# Mutations in a minibinder against dihydroneopterin triphosphate diphosphatase

The target was dihydroneopterin triphosphate diphosphatase from Escherichia coli.

Target sequence: MKDKVYKRPVSILVVIYAQDTKRVLMLQRRDDPDFWQSVTGSVEEGETAPQAAMREVKEEVTIDVVAEQLTLIDCQRTVEFEIFSHLRHRYAPGVTRNTESWFCLALPHERQIVFTEHLAYKWLDAPAAAALTKSWSNRQAIEQFVINAA

Starting binder sequence: QLFNKKFKSVRERFLYIMDRPMKILDFSKKEQKEVRKEFKKFSKKNPLTESAEEPFFKFLNEEFRKIKEKRRQ

Co-folded model of the target and the binder:
């Protein structure tokens, strides 16, 4: 029997895009290769959502927001969504919904990404990125804060 | 380009790209030694020119994935 650490159903989303091209960084999930997404992760006990967002960006794509003098934008939006049934095993029994807080991170330019948890990444124009993801919340965040923000 | 930082060679750039994320992720001395050992093997098989950049990122991402998997278990 495997020992699993369950995900907490309180999470963040960080839409990472390049300021000069407006292309969005999308990452291919290991546990669902058809599922491309922005940086996401659970908010840990004792941690604020902004702290979790900075930590997940550092851990998943190895970008230190503070060291690079980047600005992580709190979009001040929180949504709740139904967890995909094939991913519910990542959560404790009985957990079916996730609450997600949105952030944006603009990089000056696109870059090659050193990532740790995903299978691959792509830089996509924002409409294509929004169309690619299975996540309605990820799509909506891209539309509202990358596409419609310009 | 990762930053506006200028590098004197492709080798110098690859070393920076490899070492910086290891510091960001708080890799242990043993973990860093393991990645550097594998980079030495990579560099013997791949001349460190601009054409090696895509293979280099693939190599780096695979090694980091292995380290993270060990930590999760």
């Amino acid at each position: 029997m495997k020992d699993k650490v369950y995900k907490r159903p309180v999470s963040i989303l960080v839409v990472i895009y390049a300021q000069d091209t407006k292309r969005v960084l999308m990452l291919q999930r290991r546990d669902d290769p058809d599922f491309w997404q922005s940086v996401t992760g659970s908010v840990e006990e004792g941690e604020t959502a902004p702290q979790a967002a900075m930590r997940e960006v550092k851990e998943e794509v190895t970008i230190d927001v503070v060291a690079e003098q980047l600005t992580l934008i709190d979009c001040q939006r929180t949504v709740e969504f139904e967890i995909f049934s094939h991913l519910r095993h990542r959560y404790a029994p009985g957990v079916t919904r996730n609450t997600e807080s949105w952030f944006c991170l603009a990089l000056p330019h696109e870059r090659q990404i050193v990532f740790t948890e995903h299978l691959a990444y792509k830089w996509l124009d924002a409409p294509a990125a929004a169309a690619l993801t299975k996540s309605w919340s990820n799509r909506q965040a891209i539309e509202q804060f990358v596409i419609n923000a310009a | 380009q990762l930053f506006n930082k200028k590098f004197k060679s492709v080798r110098e750039r690859f070393l920076y790209i490899m070492d910086r994320p290891m510091k960001i992720l708080d890799f242990s001395k043993k973990e860093q030694k393991e990645v550097r050992k594998e980079f030495k093997k990579f560099s013997k098989k791949n001349p460190l020119t601009e054409s090696a950049e895509e293979p280099f990122f693939k190599f780096l991402n695979e090694e980091f994935r292995k380290i993270k998997e060990k930590r999760r278990q």

Nothing was measured; every structure and outcome described here was predicted by computation.

## N4D

Binder Asn4, in a loop, had no stable contact with the target. Following N4D, the target was predicted to be bound about as well as by the parent, meaning the best design so far. Asp4 also found no partner, which may explain why its charge mattered little. The parent was retained.

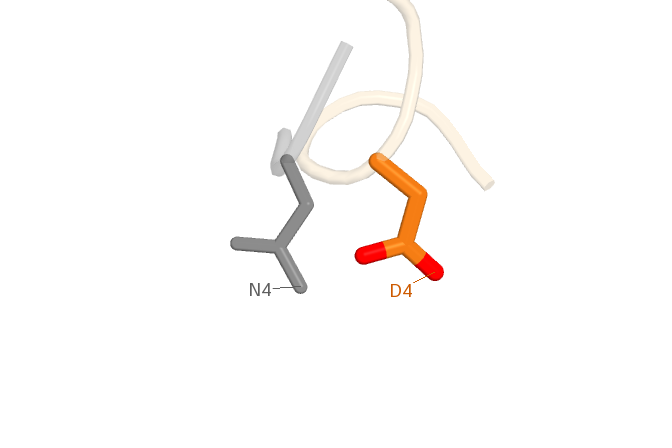
N4D, with the old side chain gray and the new one orange; target residues, blue in other close-ups, are too distant to be drawn. These views use one predicted model apiece and draw its polar contacts as dashes; some don't hold up in repeat predictions, and the text doesn't count them.

## R20Y

Binder Arg20, in helix 1, formed a salt bridge with target Glu68. The R20Y variant was predicted to bind more strongly and became the parent. Tyr20 packed against Glu68 and hydrogen-bonded to both it and the backbone of target Asp64. A ring bearing a hydroxyl offers packing and polar contact together, which probably suited this patch.

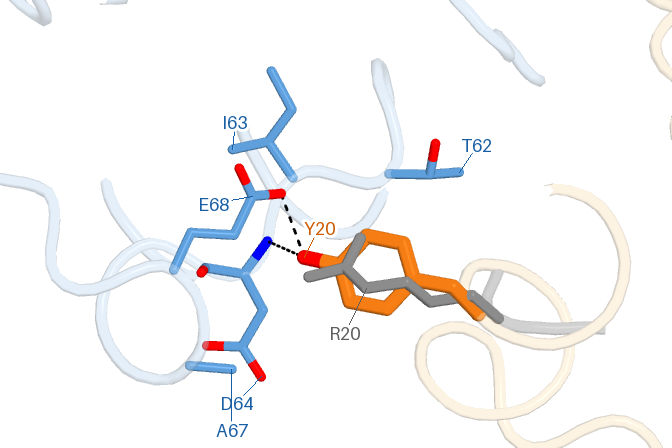
R20Y near target Thr62, Ile63, Asp64, Ala67 and Glu68.

## L2I and E54K

Binder loop residue Leu2 rested against target Glu68, while Glu54 in helix 3 grazed target Gln112. With L2I and E54K present, predicted binding appeared diminished, and the pair was dropped. Both new residues kept the old contacts, although packing shifted along helix 1 and binder Pro21 lost target Val114. Neither mutation could be blamed individually.

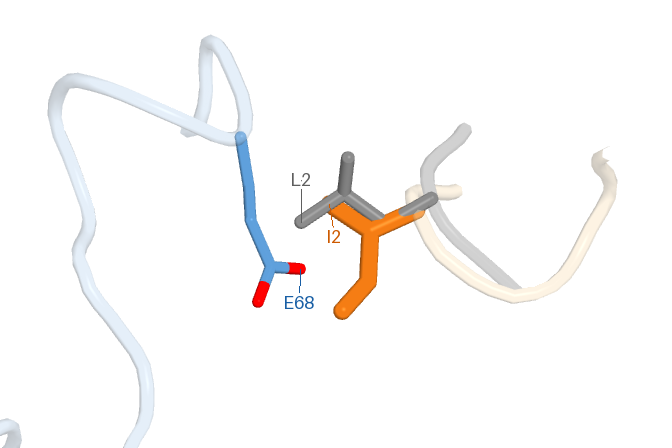
L2I beside target Glu68.

## P21N

Binder Pro21, in helix 1, lay against target Thr62 and Val114. Relative to the parent, P21N scarcely altered the modelled association and was not kept. Asn21 hydrogen-bonded to Thr62 and still touched Val114, but binder Tyr20 lost its contacts with target Glu68. The gain and loss may have cancelled.

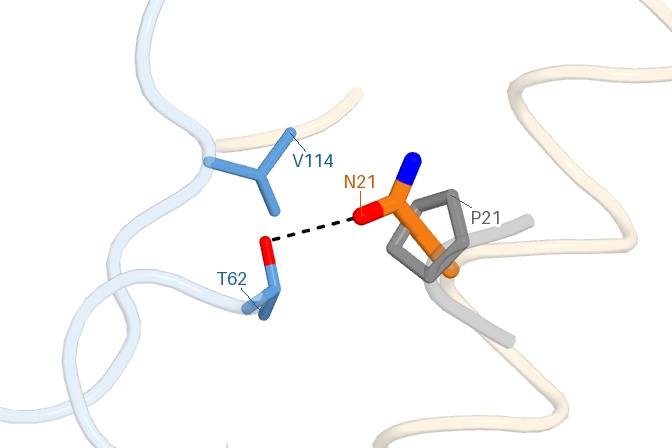
P21N with target Thr62 and Val114.

## N4Y

Binder Asn4 still lacked a steady partner on the target. When N4Y was introduced, the predicted complex was far weaker, so the parent stayed. The binder could not be placed reliably, leaving no contacts to explain the loss.

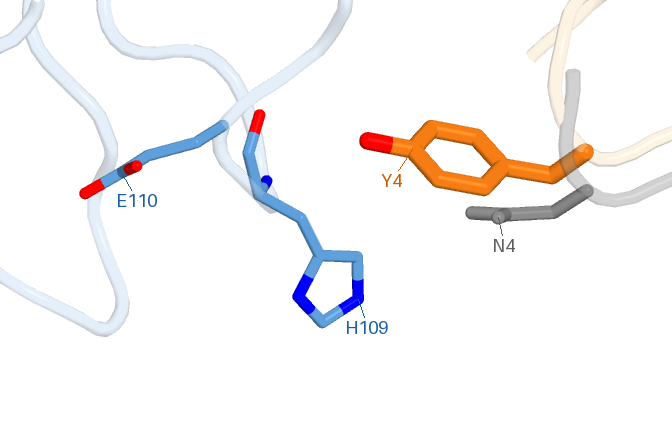
N4Y near target His109 and Glu110.

## Y20R and P21T

Binder Tyr20 engaged target Asp64 and Glu68, and Pro21 touched target Thr62 and Val114. Carrying Y20R and P21T, the design was predicted to be a stronger binder and became the parent. Arg20 only brushed target Asp64, Ala67 and Glu68, and Thr21 met Thr62 and Val114 just as lightly, so the contacts did not explain the gain. However, this variant differed from the starting design only by P21T, which pointed to threonine as the useful change.

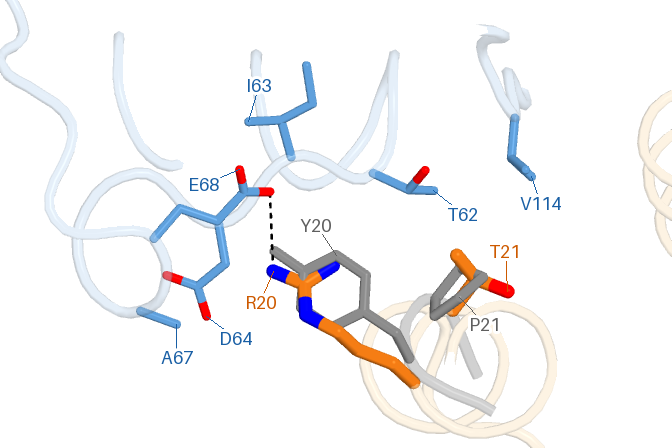
Y20R and P21T with target Thr62, Asp64, Ala67, Glu68 and Val114.

## N4R

In this parent, binder Asn4 grazed target Glu68. Following N4R, the target was expected to be bound about equally well, and the mutation was set aside. Arg4 made no lasting contact, suggesting that the nearby opposite charge was not enough to secure a salt bridge.

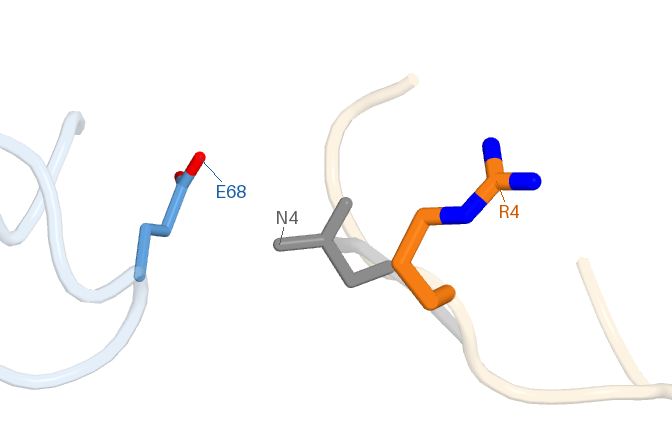
N4R near target Glu68.

## N4D and P55K

Binder Asn4 lightly touched target Glu68, whereas Pro55 in helix 3 had no consistent target contact. The variant with N4D and P55K was predicted to bind about as strongly as the parent, which was retained. Neither new side chain engaged the target, probably explaining the lack of effect.

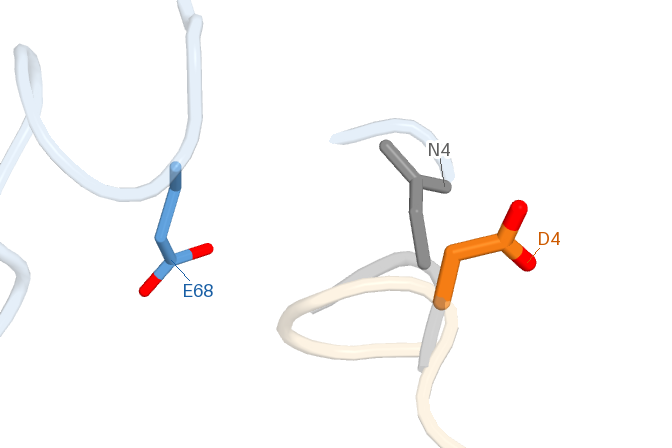
N4D near target Glu68.

## E53K

Binder Glu53, in helix 3, made marginal contact with target Gln112. In the presence of E53K, computed binding appeared greatly diminished, and the mutation was discarded. No dependable binding arrangement emerged. Reversing the charge might have disturbed the binder itself, but the faint original contact could not account for so large a loss.

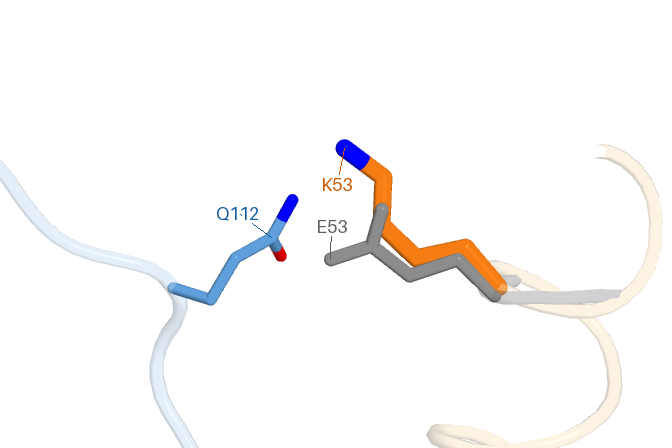
E53K near target Gln112, with the parent binder superimposed on the new pose.

## L2I and F3Y

In the binder's first loop, Leu2 brushed target Arg111 and Phe3 packed against target Glu68. Relative to the parent, L2I and F3Y left the predicted association essentially unaltered, and neither was kept. Ile2 grazed Glu68, while Tyr3 touched both target residues and hydrogen-bonded to Arg111. Extra contacts from a possibly mobile chain end may have been worth little.

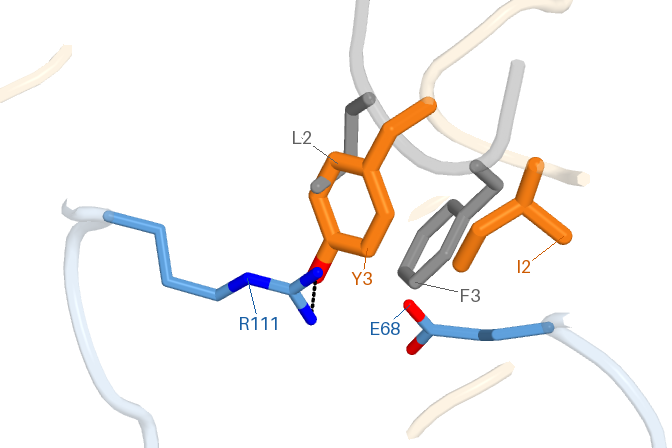
F3Y and L2I with target Glu68 and Arg111.

## N4D, R20Y, E54K and R65G

Binder Asn4 and Arg20 lightly touched target Glu68, with Arg20 also grazing Asp64 and Ala67. Binder Glu54 and Arg65, in helix 3, had no stable target partners. When N4D, R20Y, E54K and R65G were introduced, the modelled complex was tighter, and all four were carried forward.

Tyr20 packed against target Asp64 and Glu68 and recovered both its hydrogen bonds, while binder Thr21 settled against target Thr62. Lys54 only brushed target Gln112, and Asp4 and Gly65 made no steady contacts. The earlier result for R20Y alone made tyrosine a plausible contributor, but the four effects could not be separated here.

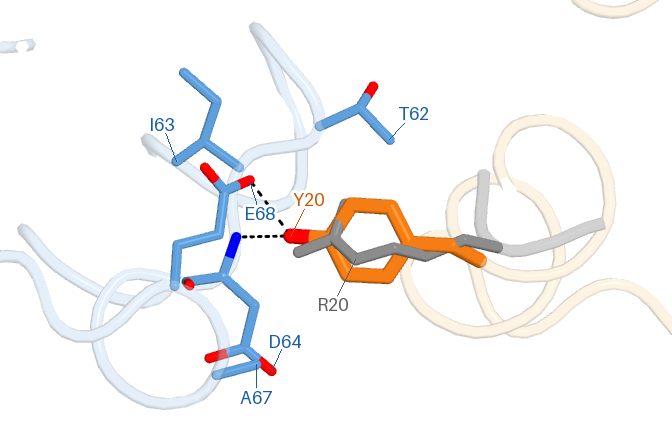
R20Y among target Thr62, Ile63, Asp64, Ala67 and Glu68.

## Y20D, T21A, I24N and R72K

In binder helix 1, Tyr20 contacted target Asp64 and Glu68, Thr21 contacted Thr62 and Val114, and Ile24 contacted Lys58, Thr62, Ile63 and Asp64. Binder Arg72, in helix 3, lay near the like charge of target Arg30, hydrogen-bonded to the Thr116 backbone and formed a salt bridge with Glu117.

Carrying Y20D, T21A, I24N and R72K, the design was predicted to be a far weaker binder and was dropped. Its position on the target was uncertain. Aspartate facing two acidic residues, together with reduced nonpolar surface along helix 1, offered a likely explanation, although no single mutation was isolated.

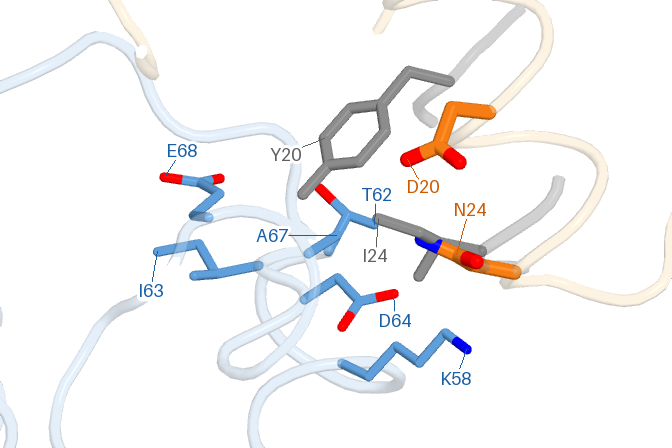
I24N and Y20D with target Lys58, Thr62, Ile63, Asp64, Ala67 and Glu68.

## T21M and Q73W

Binder Thr21 rested on target Thr62 and Val114, while the terminal Gln73 had no regular target contact. Following T21M and Q73W, the target was predicted to be bound about as well as by the parent, which stayed. Met21 touched the same two residues and Trp73 found no partner, so the extra bulk apparently added little.

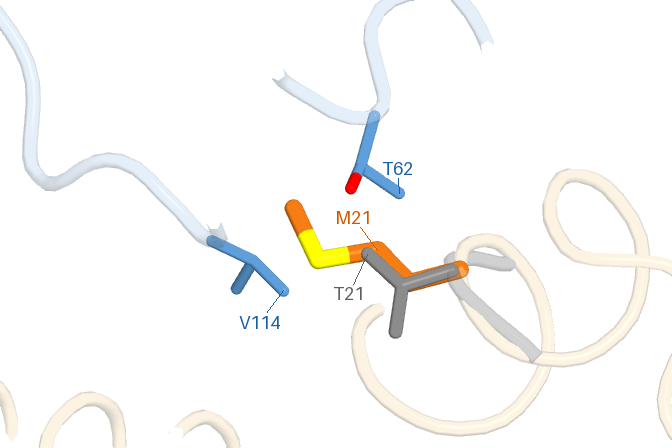
T21M with target Thr62 and Val114.

## I24T

Binder Ile24 packed against target Lys58, Thr62, Ile63 and Asp64. The I24T variant was predicted to bind slightly more strongly and became the parent. Thr24 retained only the Lys58 and Thr62 contacts, so packing did not explain the small gain. Threonine, branched like isoleucine but smaller and more polar, may have suited these polar neighbours.

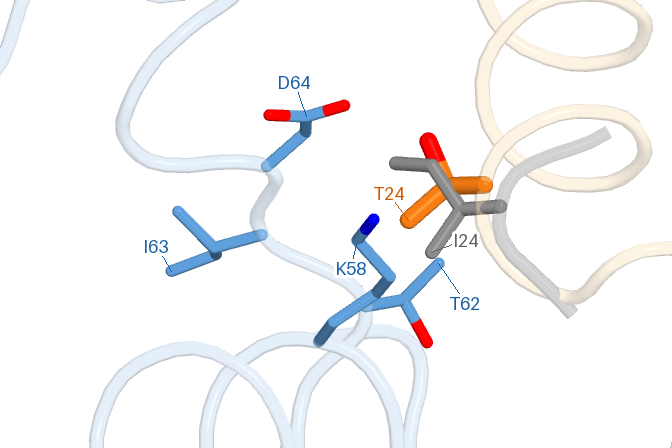
I24T with target Lys58, Thr62, Ile63 and Asp64.

## The resulting design

The best design overall carried N4D, R20Y, P21T, I24T, E54K and R65G. It was predicted to bind far better than the starting design, and its interface was modelled with confidence.

Final binder sequence: QLFDKKFKSVRERFLYIMDYTMKTLDFSKKEQKEVRKEFKKFSKKNPLTESAEKPFFKFLNEEFGKIKEKRRQ

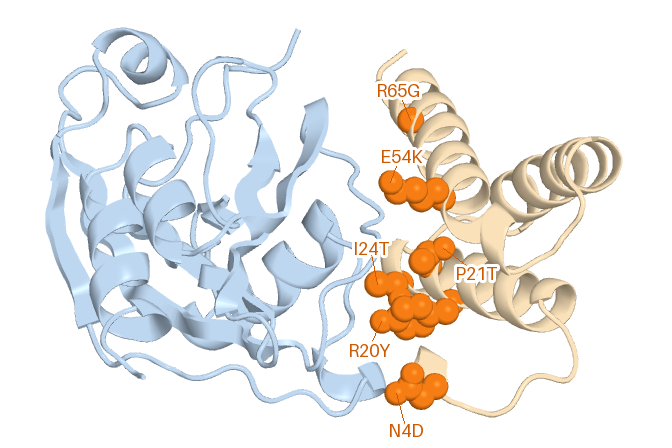
The final complex, with the target pale blue, the binder pale orange and side chains that differ from the start as orange spheres.

## What the target wants from a binder

The predictions favored an interface carried by two helices. In helix 1, they preferred tyrosine at position 20, for packing and hydrogen bonding at target Asp64 and Glu68. Small, branched threonines were favored against target Thr62 at position 21 and, slightly, at position 24.

The remaining core contacts came from residues that were never varied, so their importance was only inferred. Binder Leu25 packed against target Glu59, Thr62 and Thr116. In helix 3, nonpolar Phe57, Leu60 and Phe64 gathered around target Val114, Asn61 hydrogen-bonded to the backbone of target Ile113 and Phe115, and Lys68 rested on target Thr116.

The predictions disfavored tyrosine at binder position 4 and lysine at 53, even though the original residues made little contact. They also disfavored L2I paired with E54K, and the combination that put aspartate at 20, alanine at 21, asparagine at 24 and lysine at 72. Added contacts at position 3 and added bulk at 21 and 73 brought no clear predicted benefit in the combinations tried.